A tyrosine on a helix of the target, flanked by lysines, marks the site addressed here, which extends across a hydrophobic stretch of strand to loops bearing acidic residues. The target is a DUF7455 domain-containing protein from unclassified Caudoviricetes, possibly one domain of it, and the binder is a nanobody.

Target sequence: MEPVVAEPEVEATEERPLSNRLNHSDRCDACGAQAFVWATMPNAKEGLRYCSHHFNKYEAKLREYAIDIVDERYKINLKASASSPD

Starting nanobody: QVQLQESGGGLVQAGGSLRLSCAASGGDISDYTMAWFRQAPGKAREFAAGISPNGRSTDYEDSVKGRFTISRDNAKNTMYLQMNSLKPEDTAVYYCAAFVLPVSASRLREYNMNYWGKGTQVTVSS

Modelled complex:
């Protein structure tokens, strides 16, 4: 499966495409493990990245403070059962 | 609401030491990324030191590295700054600050702090 193509979405919205913006180089800002969540923060130059453990722990606070959250935790289940289909 | 209160500032001769404390009340800071900032007369407030929630990640401004040690005691809801080999250029108001999310200390200065203390004056005489 190819990386997400950056193009205007013109297809009917029967399904929402899953985000695929994070990769193995994205590290949790709390612990350094692979990140699966990206949070865009107000008044910050850079977003915050979190592994599933730390995102789960801080989710309520992150959803309160972040402008936007890109959640790719679905990838964890895909790795557990099969190679990422992308 | 978390309130931060600094203590331990004062007048000290160059080469001396001070230990600053930042006690938190009104909430638990164990999950916060904490920092000390300082503001010298006529200058902008600047990052001095930062520490991650578990204390394992620290970062320092270059001019204080090796002389200052940031630490925390989460059981006491308190952060510290041990300042050794003090120089007249260390004269400033020192502020305790907190960011409510976990981040490595090296990235902390990319963000605005959520809570600030009132500051404690440190004066280092020649």
């Amino acid at each position: 499966m190819e990386p997400v193509v950056a193009e205007p979405e013109v297809e009917a919205t029967e399904e929402r495409p899953l985000s695929n913006r994070l990769n193995h180089s994205d590290r949790c800002d709390a612990c350094g493990a692979q990140a699966f969540v990206w949070a865009t923060m107000p008044n910050a130059k850079e977003g915050l990245r979190y592994c599933s453990h730390h995102f789960n722990k801080y989710e309520a606070k992150l959803r309160e403070y972040a402008i936007d959250i890109v959640d790719e935790r679905y990838k964890i289940n895909l790795k557990a059962s099969a190679s990422s289909p992308d | 609401q978390v309130q931060l209160q600094e203590s331990g500032g004062g007048l000290v001769q160059a080469g001396g030491s001070l230990r600053l404390s930042c006690a938190a009340s009104g909430g638990d800071i164990s999950d916060y990324t904490m920092a000390w900032f300082r503001q010298a007369p006529g200058k902008a407030r600047e990052f001095a030191a930062g520490i991650s929630p578990n204390g394992r990640s620290t970062d320092y401004e270059d001019s204080v590295k090796g002389r200052f040690t940031i630490s925390r005691d989460n059981a006491k809801n308190t952060m510290y700054l041990q300042m050794n080999s003090l120089k007249p250029e260390d004269t400033a108001v020192y502020y305790c600050a907190a960011f409510v999310l976990p981040v490595s200390a090296s990235r902390l200065r990319e963000y605005n702090m959520n809570y600030w203390g009132k500051g404690t004056q440190v004066t280092v005489s020649s």

All structures and effects on binding are computed predictions, presumably reasonable but not measured. Numbering is sequential along each chain.

Round 1 tests D31S+E110D. The binder's Asp31, in CDR1, forms a salt bridge with target Lys57 and both packs against and hydrogen-bonds to Tyr58, while Glu110, in CDR3, grazes target Ala44, Lys45 and Glu46. The pair is predicted to be neutral and is not kept. Ser31 still rests on Tyr58 and hydrogen-bonds to target Lys61, which may offset the lost salt bridge.

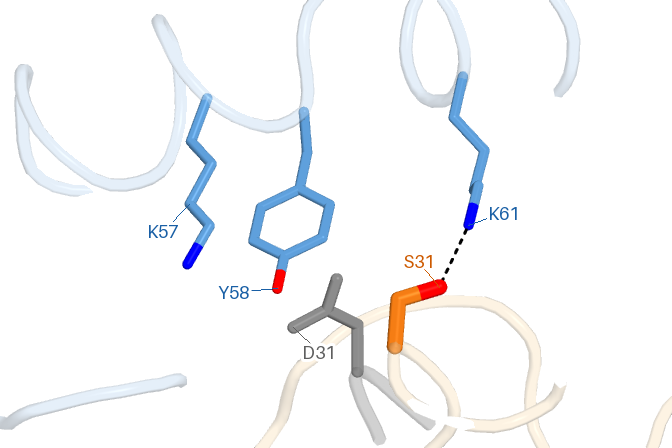
D31S, with the old side chain gray, the new one orange, and target Lys57, Tyr58 and Lys61 blue. Dashes in these pictures mark polar contacts in a single prediction; the text counts only contacts that most of the models share.

Round 2, D31W+P102V, changes Asp31 together with CDR3's Pro102, which lies against target Ala30, Tyr50 and Tyr58 and makes a backbone hydrogen bond to Tyr50. The variant scores below the starting design. It cannot be placed reliably on the target, and neither replacement can be singled out.

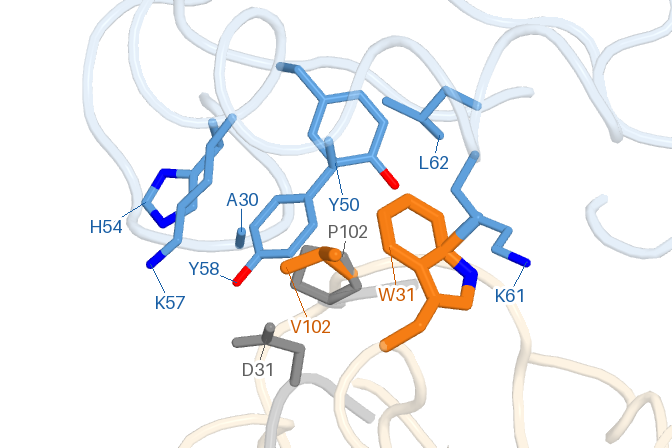
D31W+P102V near target Ala30, Tyr50, Lys57 and Tyr58.

Round 3 makes R107Q in CDR3, where the arginine forms a salt bridge with target Asp29, hydrogen-bonds to the Gly47 backbone and sits near the like-charged Arg49. Predicted binding is essentially unchanged, so the starting design stays. Gln107 hydrogen-bonds to Asp29, and removing the charge may relieve about as much repulsion as it costs in attraction.

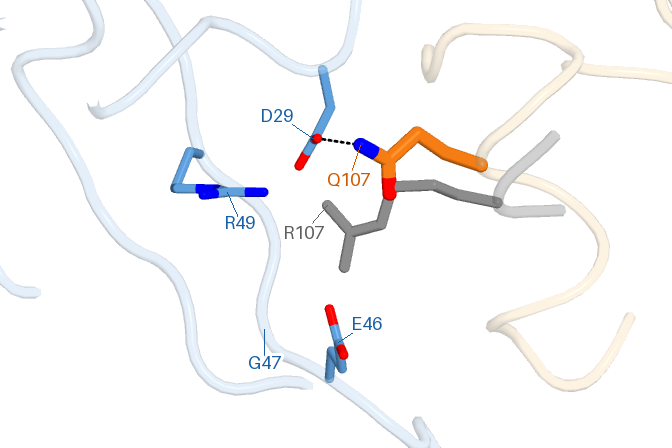
R107Q with target Asp29, Gly47 and Arg49.

Round 4, S104R+R107K, replaces the same arginine along with Ser104, whose backbone pairs with that of target Asp29. The combination is predicted to improve binding and becomes the running best. Arg104 keeps the backbone hydrogen bond and Lys107 only brushes Asp29, so the contacts do not explain the gain.

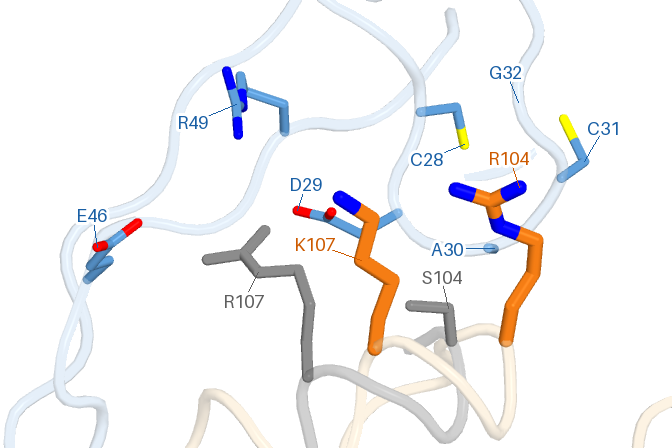
S104R+R107K near target Asp29, Ala30, Glu46 and Arg49.

Round 5 tests P102L, at the proline resting on target Ala30 and Tyr58. The replacement is predicted to be deleterious. No dependable binding geometry emerges; leucine may be too bulky here, or the loop may need the rigidity of the proline ring.

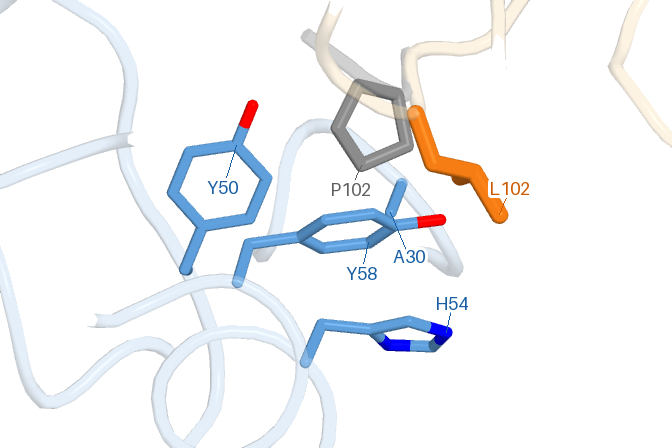
P102L with target Ala30, Tyr50, His54 and Tyr58.

Round 6 introduces L101T in CDR3, where leucine nestles among target Met41, Leu48, Lys61 and Leu62. This variant is expected to be a weaker binder. Its placement is uncertain, but a shorter, more polar side chain plausibly covers this hydrophobic patch less well.

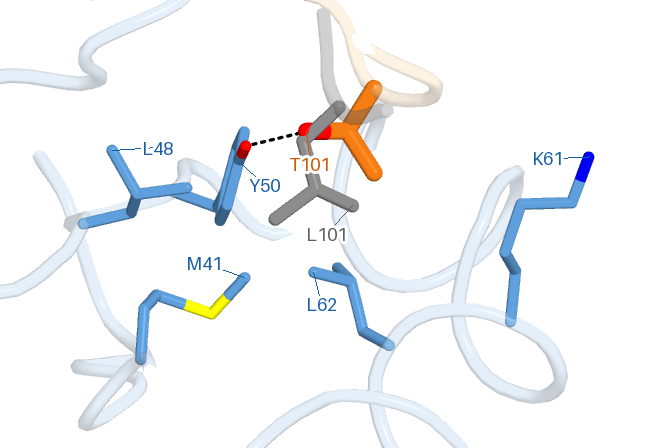
L101T among target Met41, Leu48, Lys61 and Leu62.

Round 7 applies N112F to a CDR3 asparagine that hydrogen-bonds to the backbone of target Asn43. The design scores far above the running best and takes its place. Phe112 lies against target Ala44 and Leu48, while the binder's Tyr111 leaves Leu48. Covering this nonpolar surface probably outweighs the lost hydrogen bonds.

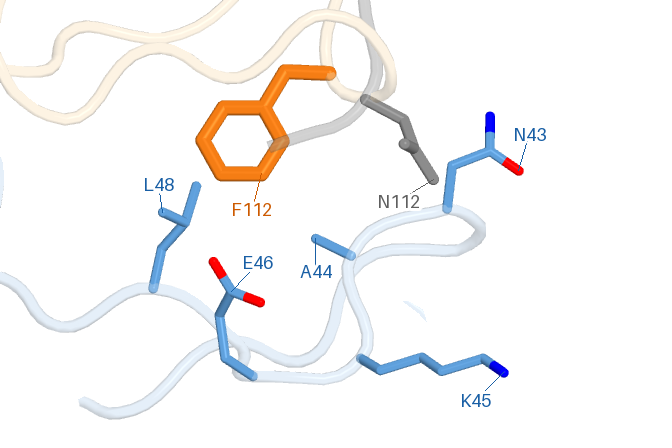
N112F beside target Asn43, Ala44 and Leu48.

Round 8 combines V103I+F112H. Val103 touches target Asp29 and Leu48, and Phe112 touches Ala44 and Leu48. The pair is predicted to be beneficial, and both replacements are carried forward. Ile103 makes only glancing contacts, whereas His112 stays on Ala44, hydrogen-bonds to target Glu46 and makes a backbone hydrogen bond to Asn43. A ring that also offers polar bonding may suit this loop, although the two replacements are not tested separately.

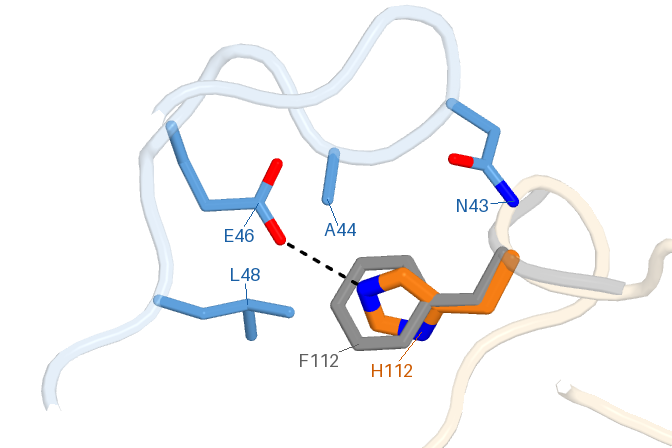
F112H with target Asn43, Ala44, Glu46 and Leu48.

Round 9 makes L101K, at a leucine now contacting target Met41, Tyr58, Lys61 and Leu62. It is predicted to impair binding severely, and the complex has no trustworthy arrangement. A positive charge in a hydrophobic patch beside Lys61 is probably costly; as with threonine, the result suggests a need for nonpolar bulk.

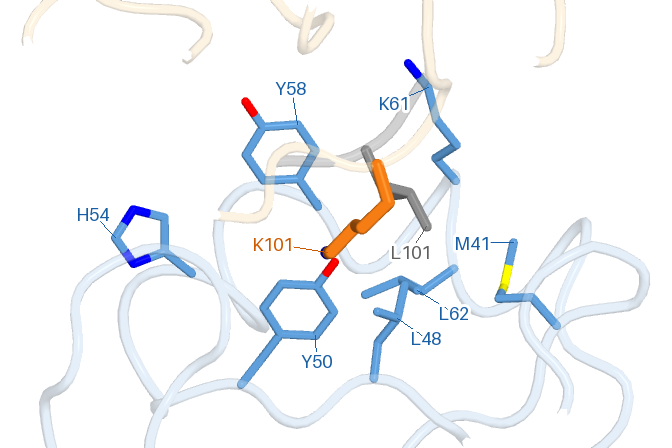
L101K laid onto the earlier design's pose, with target Met41, Tyr58, Lys61 and Leu62.

Round 10 turns to CDR1 with Y32K, where the tyrosine only skims target Lys61. The variant scores about level with the running best and is not adopted. Lys32 brings a like charge near Lys61, but the binder's Asp31 shifts its salt bridge from Lys57 to Lys61, perhaps compensating.

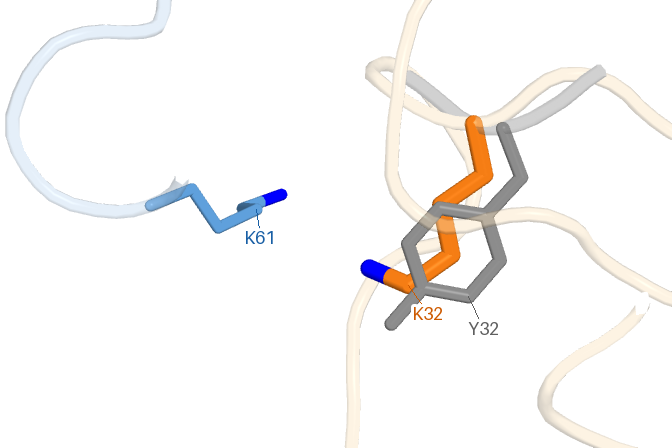
Y32K beside target Lys61.

Round 11 tests P102T, with the proline now enclosed by target Ala30, Tyr50, His54 and Tyr58. A much weaker binder is expected. The new contacts cannot be assigned with confidence, but a branched, polar side chain may fit this largely aromatic pocket poorly.

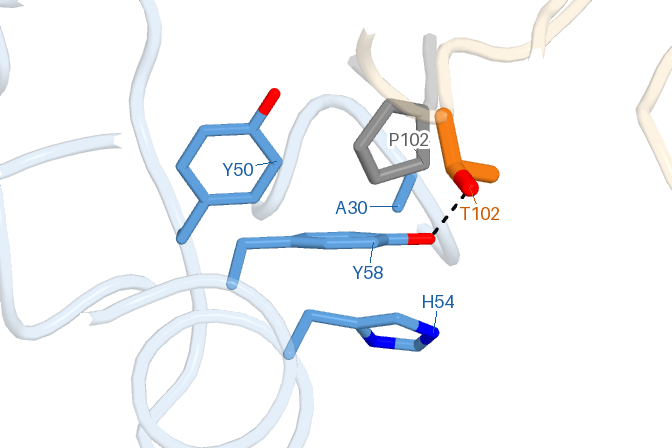
P102T among target Ala30, Tyr50, His54 and Tyr58.

Round 12, D31N, removes the charge of the binder aspartate that pairs with target Lys57 and leans on Tyr58. The replacement is predicted to be neutral and is set aside. Asn31 retains the packing and backbone hydrogen bond with Tyr58, suggesting again that the salt bridge is dispensable.

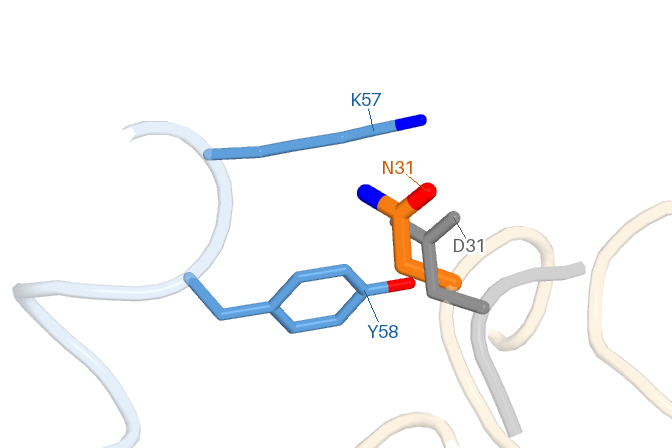
D31N with target Lys57 and Tyr58.

Round 13 places P102K in the proline's pocket of target Ala30, Tyr50, His54 and Tyr58. It scores far below the running best. Lys102 touches Ala30 and Tyr58 and makes backbone hydrogen bonds to both tyrosines, but packing against Tyr50 and His54 is lost, and the binder's His112 leaves Asn43 and Ala44. The long, charged chain appears to disturb how CDR3 sits.

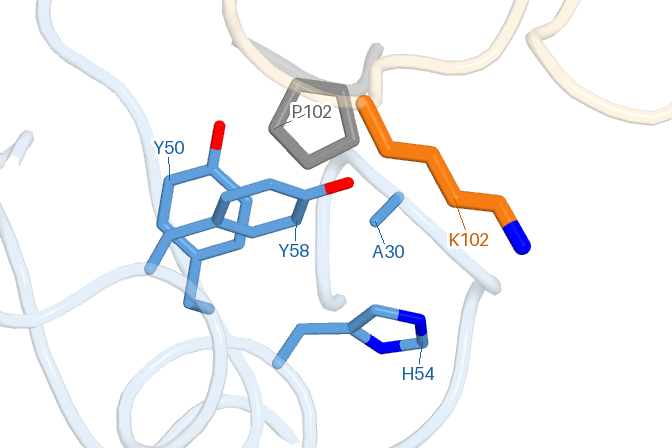
P102K near target Ala30, Tyr50, His54 and Tyr58.

Round 14 applies F99S to the CDR3 phenylalanine that rests against target Leu48. The change is predicted to be strongly deleterious. Ser99 makes no consistent contact with the target, and the binder's Asp31 loses its bonds to Lys57 and Tyr58. The ring may therefore both cover Leu48 and brace the binding loops.

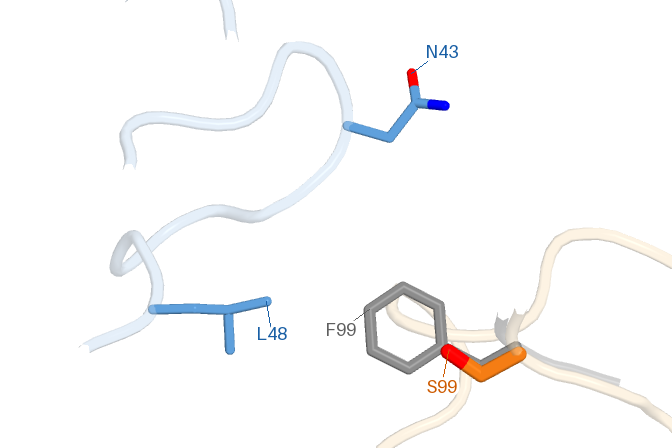
F99S with target Asn43 and Leu48.

Round 15, F99S+H112P, replaces that phenylalanine together with the histidine engaging target Asn43, Ala44 and Glu46. The pair is predicted to impair binding greatly. Ser99 again lacks a stable partner, and Pro112 lies against Asn43 and Ala44 without the histidine's hydrogen bonds. F99S alone causes a large drop, so the effect of the proline is unclear.

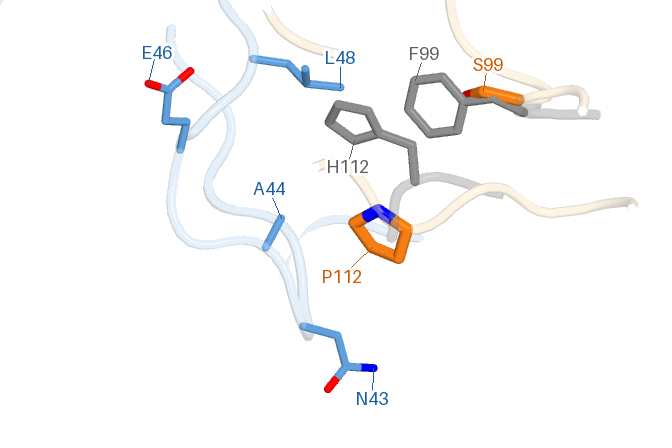
F99S+H112P near target Asn43, Ala44, Glu46 and Leu48.

Round 16 tests D31T+F99H, altering the binder's contacts with target Lys57 and Tyr58 and with Leu48, respectively. The variant scores far below the running best, and its position on the target is unresolved. Because position 31 tolerates serine and asparagine, the more polar ring at 99 is the likelier cause, though it is not isolated.

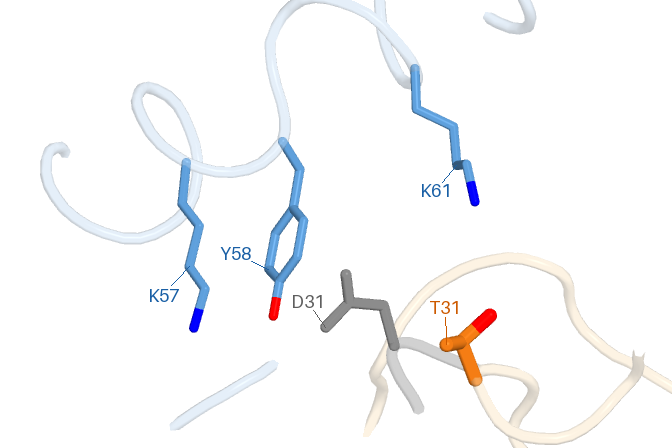
D31T with target Lys57, Tyr58 and Lys61.

Round 17 makes P102N+K107G, replacing the proline in the aromatic pocket and a lysine that now forms a salt bridge with target Asp29. This design is expected to be a far weaker binder and yields no reliable geometry. The result fits the earlier proline replacements, but the lost charge and the flexibility of glycine could contribute.

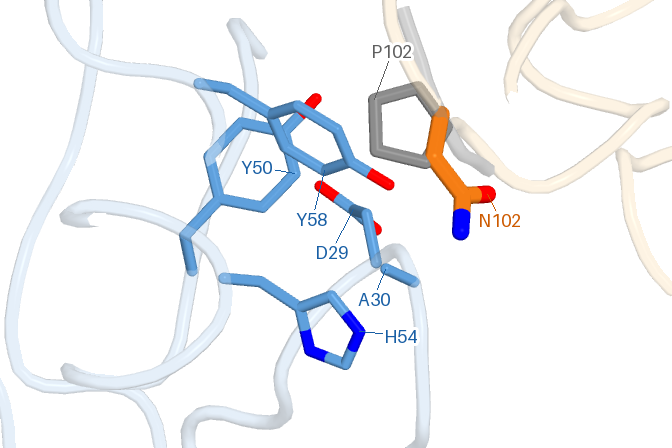
P102N near target Asp29, Ala30, Tyr50, His54 and Tyr58.

Round 18, V100D+P102S, changes the same proline and the CDR3 valine lying against target Lys61. The pair is predicted to be neutral, and the running best stands. Asp100 keeps the Lys61 packing and adds a backbone hydrogen bond to it, while Ser102 retains the Tyr58 contact and the backbone bond to Tyr50. Serine may be small enough to fit where larger side chains do not, or Asp100 may offset a loss.

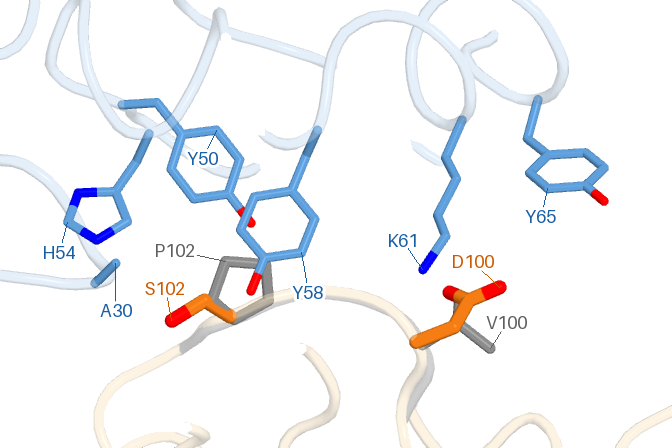
V100D+P102S with target Tyr50, Tyr58 and Lys61.

The best design overall comes from round 8. It carries V103I+S104R+R107K+N112H, scores far above the starting nanobody and has a confidently predicted interface.

Final nanobody: QVQLQESGGGLVQAGGSLRLSCAASGGDISDYTMAWFRQAPGKAREFAAGISPNGRSTDYEDSVKGRFTISRDNAKNTMYLQMNSLKPEDTAVYYCAAFVLPIRASKLREYHMNYWGKGTQVTVSS

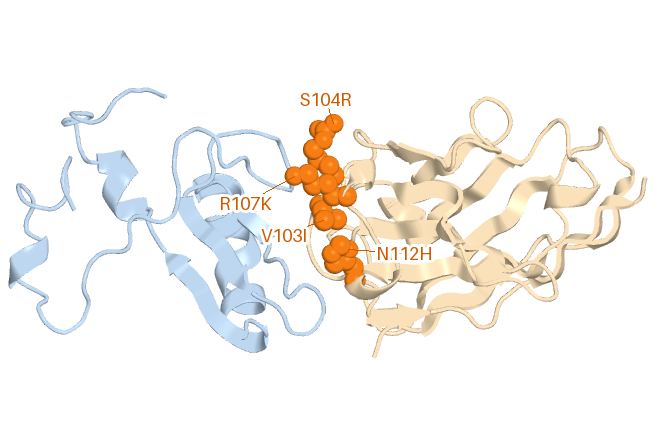
The final complex, with the target pale blue, the binder pale orange and side chains that differ from the start as orange spheres.

For this target, the predictions favor a hydrophobic CDR3 core: phenylalanine at 99 against target Leu48, leucine at 101 against Met41 and Leu62, and proline at 102 among Ala30, Tyr50, His54 and Tyr58. They disfavor polar or charged replacements at 99 and 101, and branched or longer side chains at 102, where the only tolerated alternative is serine, tested alongside V100D.

Around that core, the predictions favor an aromatic ring at binder position 112 against target Ala44. Phenylalanine gives the clearest single gain, and histidine, which also reaches Glu46, scores higher still when paired with Ile103. Arg104 and Lys107 are favored together near target Asp29. CDR1 appears more permissive, accepting small polar residues at 31 that stay against target Tyr58, with or without a salt bridge to Lys57.